The target is a DUF4375 domain-containing protein from Flavobacteriales.

Target sequence: MENKYSKYSDDILIQMMENGLDLDENMFEVLTELGIRKHPKTKDYCIRSLYRDLGYDEYFVSSAFSTLYSIDENEAILFAKNNYEKFHGNALKTLLSELWIDSKIYKENPKKVELVKLLKQYLVTLPKEQIIGIQDDYSEFMNVYKNI

Starting minibinder sequence: MNPTLQKALDVYHEFREYKDNNPDPDYDIVKGFKEELKSLYWQAPPDKQEAVRKMLRGVNIALN

A model of the two together, with the target as the first chain:
């Protein structure tokens, strides 16, 4: 359950993010650890990653979005509202899971409700094969938000 | 929804309500939520553990 990067200093984690030493898979775990520590550079790394990598690296984008959602929910909601059609595969799965896990707490947040409505309309337009790959989170999302 | 996952979700929502109402949350209270979610993680079917792991991340952030 502990991230393997929990033993490294902040300076080393920042160096890993800036230099991209272990491209892709290791960077998403480094970003997750920085988020858990509430490191002040974390938000900028998330935003930079989302604008650069959305549509290209669904796993790193998933970590960046989850991290951003955890540290600045309103910024994550705004990004998703403007970009949800670019979320594919694991990134889309993550977008749905962050929203359905959080469903009871902020159903009265107008921006979150707006995003949920947009996603419900969007998901019904997707080819069946795209839904199959995210079926568990699709089903939970549609169930918890069935009355919106 | 799987019953263990539903229990974990209920615990997580109690944690979020506590955190949202307490800007300086008590470490021991948050640690209690973490331990309860850890127990539910090990009880959950493997395909539901990822969701509980995401809940644990939120609690770990509050501990730091």
């Amino acid at each position: 359950m502990e991230n393997k990067y929990s033993k490294y200093s902040d300076d080393i984690l920042i160096q890993m993010m800036e230099n991209g030493l272990d491209l892709d898979e290791n960077m998403f775990e480094v970003l997750t650890e920085l988020g858990i520590r509430k490191h002040p550079k974390t938000k900028d790394y998330c935003i930079r990653s989302l604008y650069r990598d959305l549509g290209y690296d669904e796993y790193f984008v998933s970590s960046a979005f989850s991290t951003l959602y955890s540290i600045d929910e309103n910024e994550a909601i705004l990004f998703a509202k403007n970009n949800y059609e670019k979320f594919h595969g694991n990134a889309l799965k993550t977008l749905l899971s962050e929203l359905w896990i959080d469903s009871k707490i902020y159903k009265e947040n107008p921006k979150k409700v707006e995003l949920v409505k947009l996603l419900k309309q969007y998901l019904v337009t997707l080819p069946k094969e795209q839904i199959i790959g995210i079926q568990d989170d699709y089903s939970e999302f549609m169930n918890v938000y069935k009355n919106i | 929804m799987n019953p263990t996952l539903q229990k974990a979700l209920d615990v997580y929502h109690e944690f979020r309500e506590y955190k949202d109402n307490n800007p300086d949350p008590d470490y021991d209270i948050v640690k209690g939520f973490k331990e309860e979610l850890k127990s539910l993680y090990w009880q959950a079917p493997p395909d539901k553990q990822e969701a509980v792991r995401k809940m644990l991340r939120g609690v770990n952030i509050a501990l730091n």

All structures here are computer models, and every effect on binding is predicted from them rather than measured.

Trial 1. Arg53, in the binder's third helix, only grazes the target's Met1. How does R53K compare with the starting design, our first reference?

Result: The modelled interface deteriorates, and no reliable binding pose emerges. Lysine keeps the charge, and so faint a contact does not explain the decline.

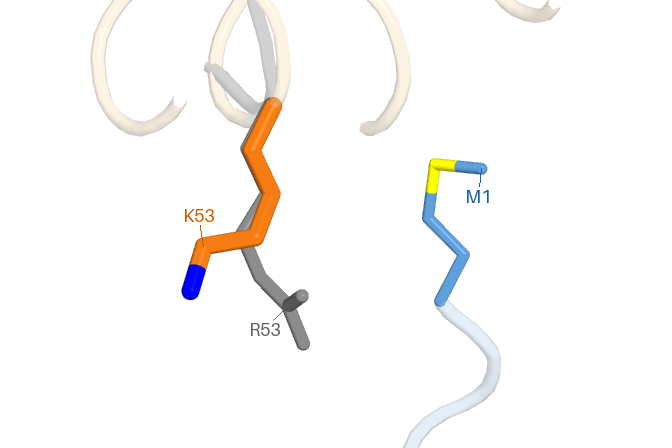
R53K near target Met1, overlaid on the reference pose, with the old side chain gray, the new one orange and target residues blue. Only one of the repeated predictions is pictured each time, with dashes for its possible hydrogen bonds; the description keeps to bonds found in a majority of the models.

Trial 2. Arg57, also in helix 3, hydrogen-bonds to and rests against target Ser66, and forms a salt bridge with Glu98. What does R57K do?

Result: Computed binding goes down, leaving the binder's placement uncertain. Lysine is shorter and has fewer hydrogen-bond donors, so it may be unable to serve both partners.

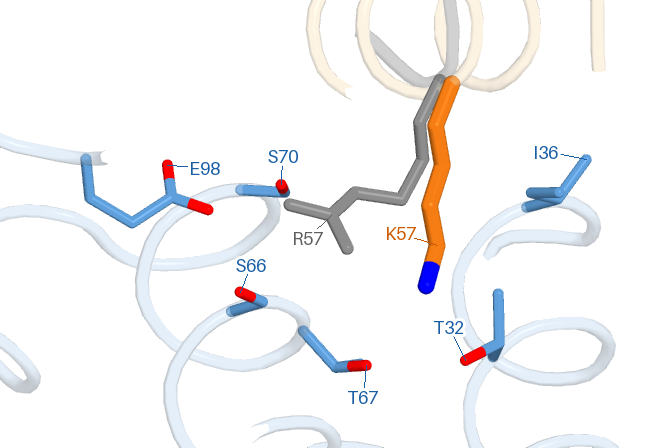
R57K overlaid on the reference pose, with target Ser66, Ser70 and Glu98.

Trial 3. Asp47, in helix 3, lies near the target's similarly charged Asp136. What follows from D47F?

Result: The modelled interface deteriorates, with no dependable pose. Any relief from repulsion may be outweighed by putting a bulky, nonpolar ring beside a carboxylate.

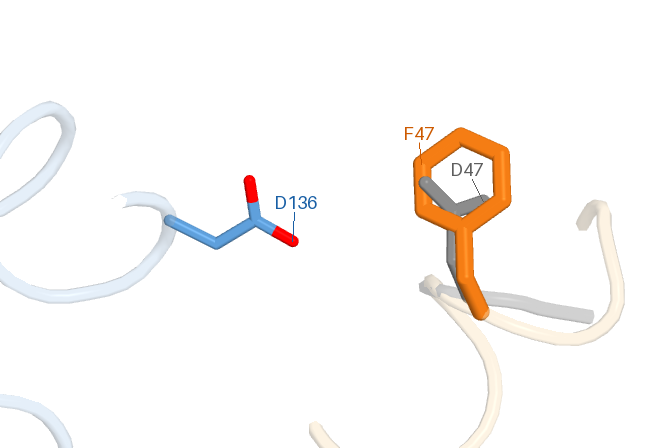
D47F overlaid on the reference pose, beside target Asp136.

Trial 4. In helix 1, His13 hydrogen-bonds to the backbone of target Ile101 and lies against Lys104 and Ile105. How does H13E fare?

Result: Computed binding goes down, and the pose is unresolved. Glutamate lacks the ring and normally cannot donate a hydrogen bond, which probably makes it a poor substitute.

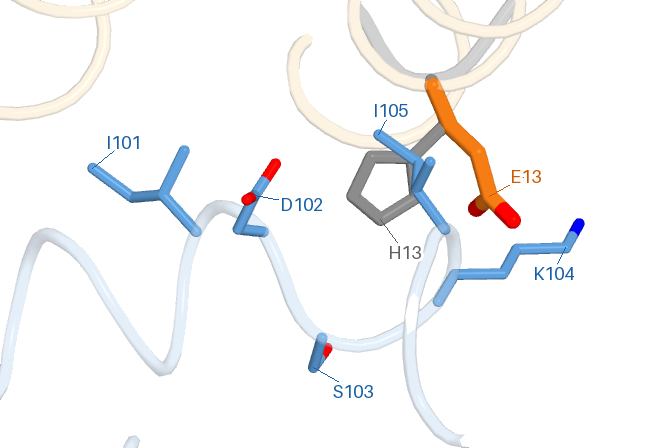
H13E overlaid on the reference pose, with target Ile101, Lys104 and Ile105.

Trial 5. Ala51, in helix 3, sits against target Trp100. What happens with A51I?

Result: The modelled interface deteriorates, and the binder finds no convincing position. A space that suits a methyl group may be too tight for a branched side chain.

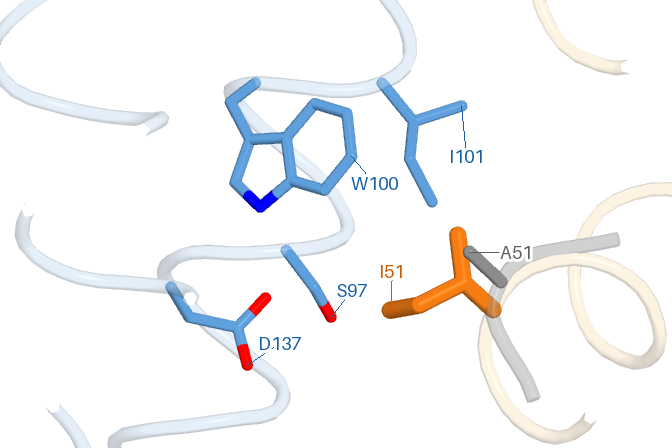
A51I with target Ser97, Trp100 and Ile101.

Trial 6. Lys54, in helix 3, hydrogen-bonds to target Ser97 and leans on Ile101. What is the effect of K54Q?

Result: Computed binding goes down, again without a trustworthy pose. Glutamine can still hydrogen-bond, so lysine's length or its charge near target Glu98 may be what matters.

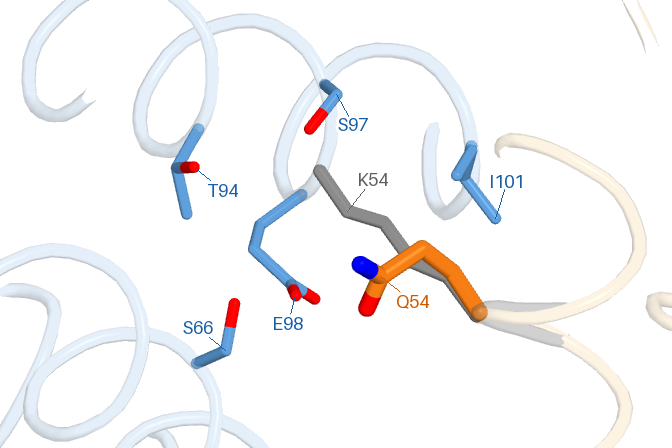
K54Q overlaid on the reference pose, with target Ser97, Glu98 and Ile101.

Trial 7. Binder Arg57 still engages target Ser66 and Glu98. What does R57M do?

Result: The modelled interface improves greatly, and this becomes the reference. Met57 settles against target Thr32, Gly35, Ile36, Thr67 and Ser70. A flexible, uncharged chain apparently fits this helical surface better than arginine or lysine. Elsewhere, binder Met1 reaches target Glu140, Arg53 meets target Met1, and Lys54 touches Thr94. Binder Lys34 loses its salt bridge to Glu2, and Trp42 leaves target Met1.

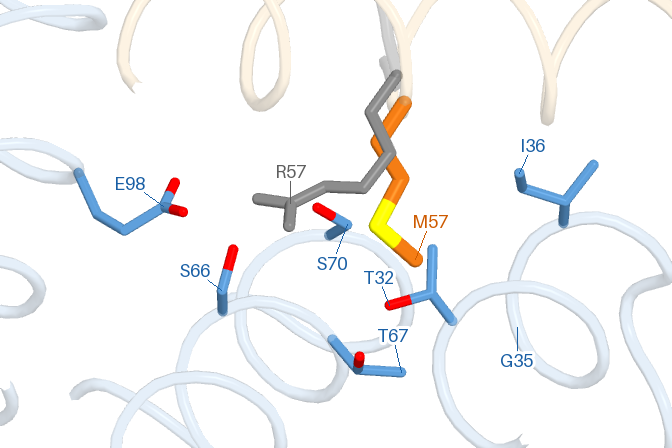
R57M among target Thr32, Gly35, Ile36, Thr67 and Ser70.

Trial 8. Lys34, in helix 2, now has no lasting target contact. What comes of reversing its charge with K34E?

Result: Computed binding goes up, and the mutation joins R57M in the reference. Glu34 has no steady partner either, while binder Arg53 and Lys54 lose contact with target Met1 and Ser97, respectively. The contacts do not explain the gain.

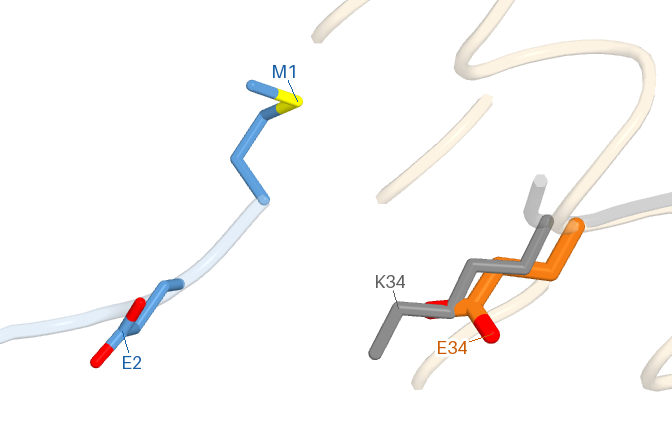
K34E with target Met1 and Glu2.

Trial 9. Asn64, at the binder's tail, touches target Ile36 and hydrogen-bonds to its backbone. How does N64H compare?

Result: Computed binding is about level, so Asn64 stays. Histidine lies against target Ile36 and Arg37 without the hydrogen bond, perhaps an even trade.

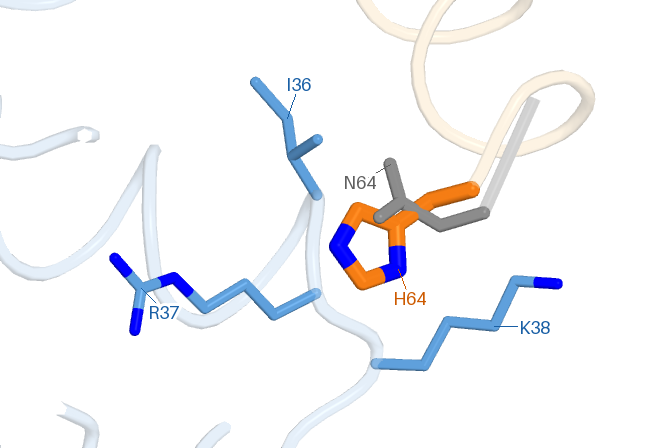
N64H beside target Ile36, Arg37 and Lys38.

Trial 10. Arg16, in helix 1, forms salt bridges with target Glu73 and Asp102, contacts Ile105 and Tyr106, and hydrogen-bonds to the latter. What follows from R16W?

Result: The modelled interface deteriorates sharply. Of those partners, tryptophan keeps only Ile105, and the missing charge pairing is the likely cause. Binder Arg53 gains contact with target Phe28 and Asn64 a backbone hydrogen bond with Lys38, while Lys54 leaves Glu98 and Ile61 leaves Lys38.

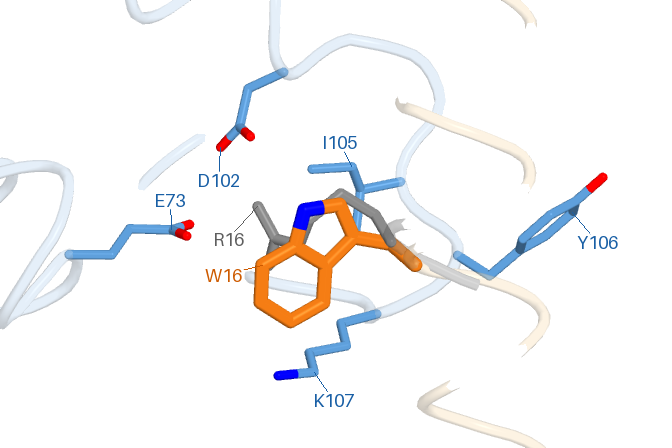
R16W with target Glu73, Asp102, Ile105 and Tyr106.

Trial 11. Tyr12, in helix 1, rests on target Ile101. What happens with Y12G?

Result: Computed binding goes down steeply. Glycine makes no stable contact, binder Arg16 loses its hydrogen bond to target Tyr106, and Ala51 parts from Trp100. Removing the ring probably leaves a gap, and glycine may also loosen the helix.

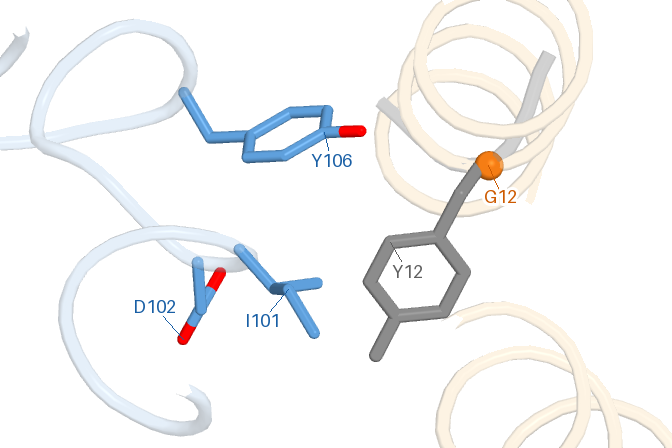
Y12G with target Ile101, Asp102 and Tyr106.

Trial 12. Binder Met57 lies against target Thr32, Gly35, Ile36, Thr67 and Ser70. With Glu34 in place, how does M57R fare?

Result: The modelled interface deteriorates. Arginine makes only a hydrogen bond to target Ser66, and binder Lys54 slips away from Glu98. This supports the inference that position 57 benefits more from close packing than from charge.

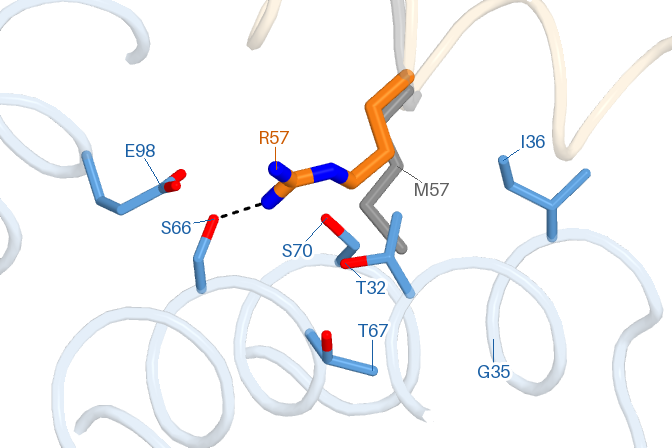
M57R with target Thr32, Ile36, Ser66 and Ser70.

Trial 13. Met55, in helix 3, contacts target Ile101. What does M55K do?

Result: Computed binding goes down heavily, and no credible pose remains. Burying a charge against isoleucine is probably costly, and the binder's own packing may suffer too.

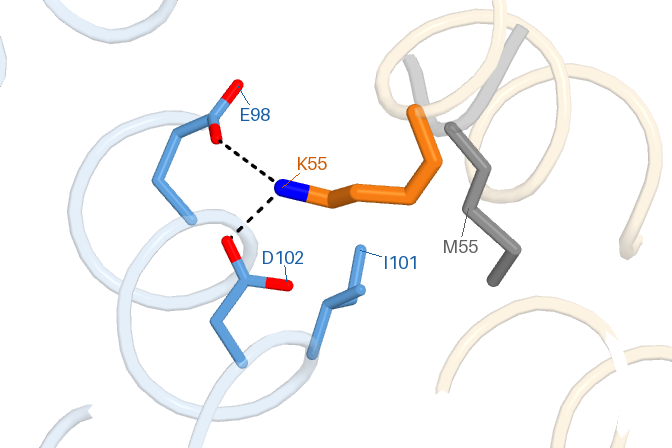
M55K with target Glu98, Ile101 and Asp102.

Trial 14. Gly58, in helix 3, has no persistent contact with the target. What is the effect of G58K?

Result: The modelled interface improves, and the reference now carries R57M+K34E+G58K. Lys58 lies against target Ser70, hydrogen-bonds to it and forms a salt bridge with Glu98, while binder Lys54 regains Ser97. Lysine seems to fill unused space and restore the charge pairing once supplied by Arg57. It also generally suits a helix better than glycine.

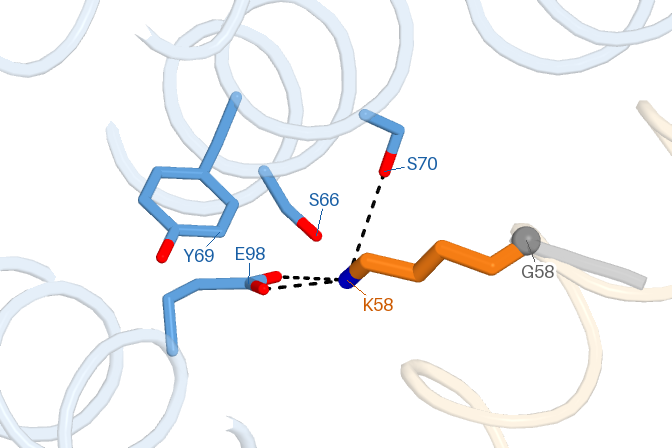
G58K with target Ser66, Tyr69, Ser70 and Glu98.

Trial 15. Tyr41, in helix 2, rests against target Met1. What comes of Y41W?

Result: The modelled interface is essentially unchanged, and Tyr41 is retained. Tryptophan touches the same methionine, suggesting that either ring will serve.

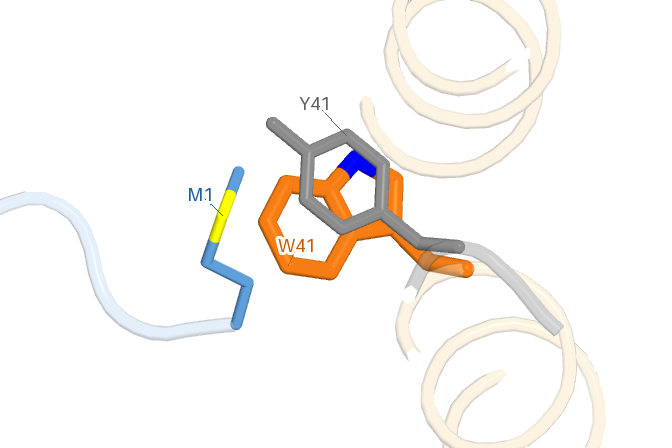
Y41W beside target Met1.

Trial 16. Ile61, late in helix 3, contacts target Ile36, Lys38 and Ser70. How does I61T compare?

Result: Computed binding goes down. Threonine keeps only Lys38, probably because it is too small and polar to cover this patch. Binder Lys58 gains contact with target Tyr69 but loses its hydrogen bond to Ser70, and Asn64 gains one to the Ile36 backbone.

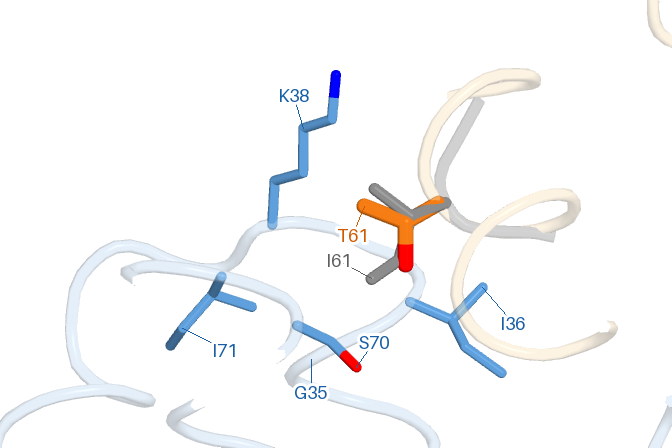
I61T with target Ile36, Lys38 and Ser70.

Trial 17. Leu5, in helix 1, sits on target Trp100. What follows from L5Y?

Result: The modelled interface deteriorates. Tyrosine only brushes target Trp100 and Ile101, and binder Ala51 loses Trp100. Binder Lys54 moves from target Thr94 and Ser97 to Ser62 and Ser66, while Glu50 hydrogen-bonds to target Asn90. The larger, rigid ring may be nudging the binder out of its fit.

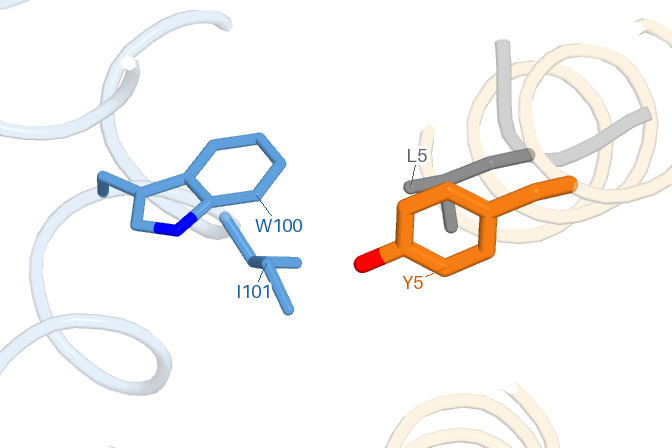
L5Y with target Trp100 and Ile101.

Trial 18. Glu34, in helix 2, makes only glancing contact with target Met1. What happens with E34D?

Result: Computed binding holds roughly steady, so Glu34 remains. Aspartate is just as marginal a partner for Met1, suggesting that the length of this acidic side chain matters little.

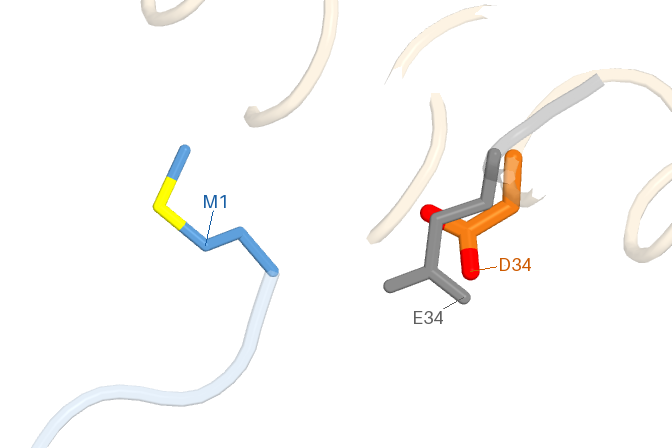
E34D near target Met1.

The best design overall is R57M+K34E+G58K. Its predicted binding is far better than that of the starting design, and its interface is modelled with confidence.

Final sequence: MNPTLQKALDVYHEFREYKDNNPDPDYDIVKGFEEELKSLYWQAPPDKQEAVRKMLMKVNIALN

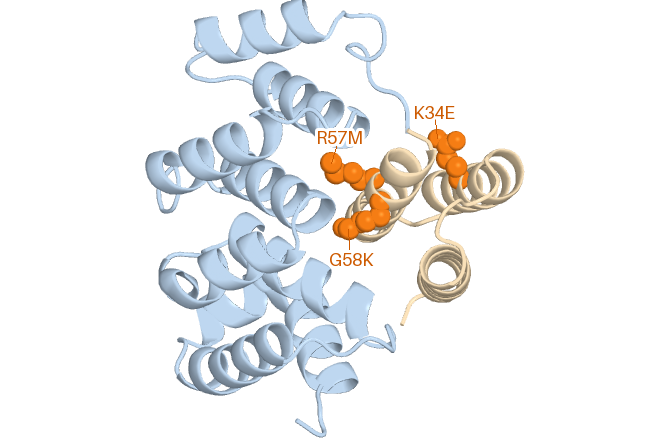
The final complex, with the target pale blue, the binder pale orange and the side chains that differ from the start as orange spheres.

The predictions favor a binder that grips the target mainly through helices 1 and 3. Target Trp100 and Ile101 call for closely fitted, largely nonpolar cover, supplied by binder Leu5, Ala51, Tyr12, Met55 and the untested Leu9. Avoid extra bulk at 5 or 51, glycine at 12 and lysine at 55. On the target surface around Thr32, Ile36 and Ser70, the models prefer flexible methionine to a basic residue at 57, and isoleucine to threonine at 61.

Beside these patches, the predictions favor well-placed polar groups: Arg16 paired with target Asp102, His13 bonding to the Ile101 backbone, Lys54 lying along Thr94, Ser97 and Glu98, and Lys58 reaching Ser70 and Glu98. Avoid tryptophan at 16, glutamate at 13 and glutamine at 54. Arg53 is also preferred to lysine, Asp47 to phenylalanine, and an acidic residue to lysine at 34, though the contacts say little about why. Position 41 accepts tyrosine or tryptophan, and position 64 asparagine or histidine, with little predicted difference.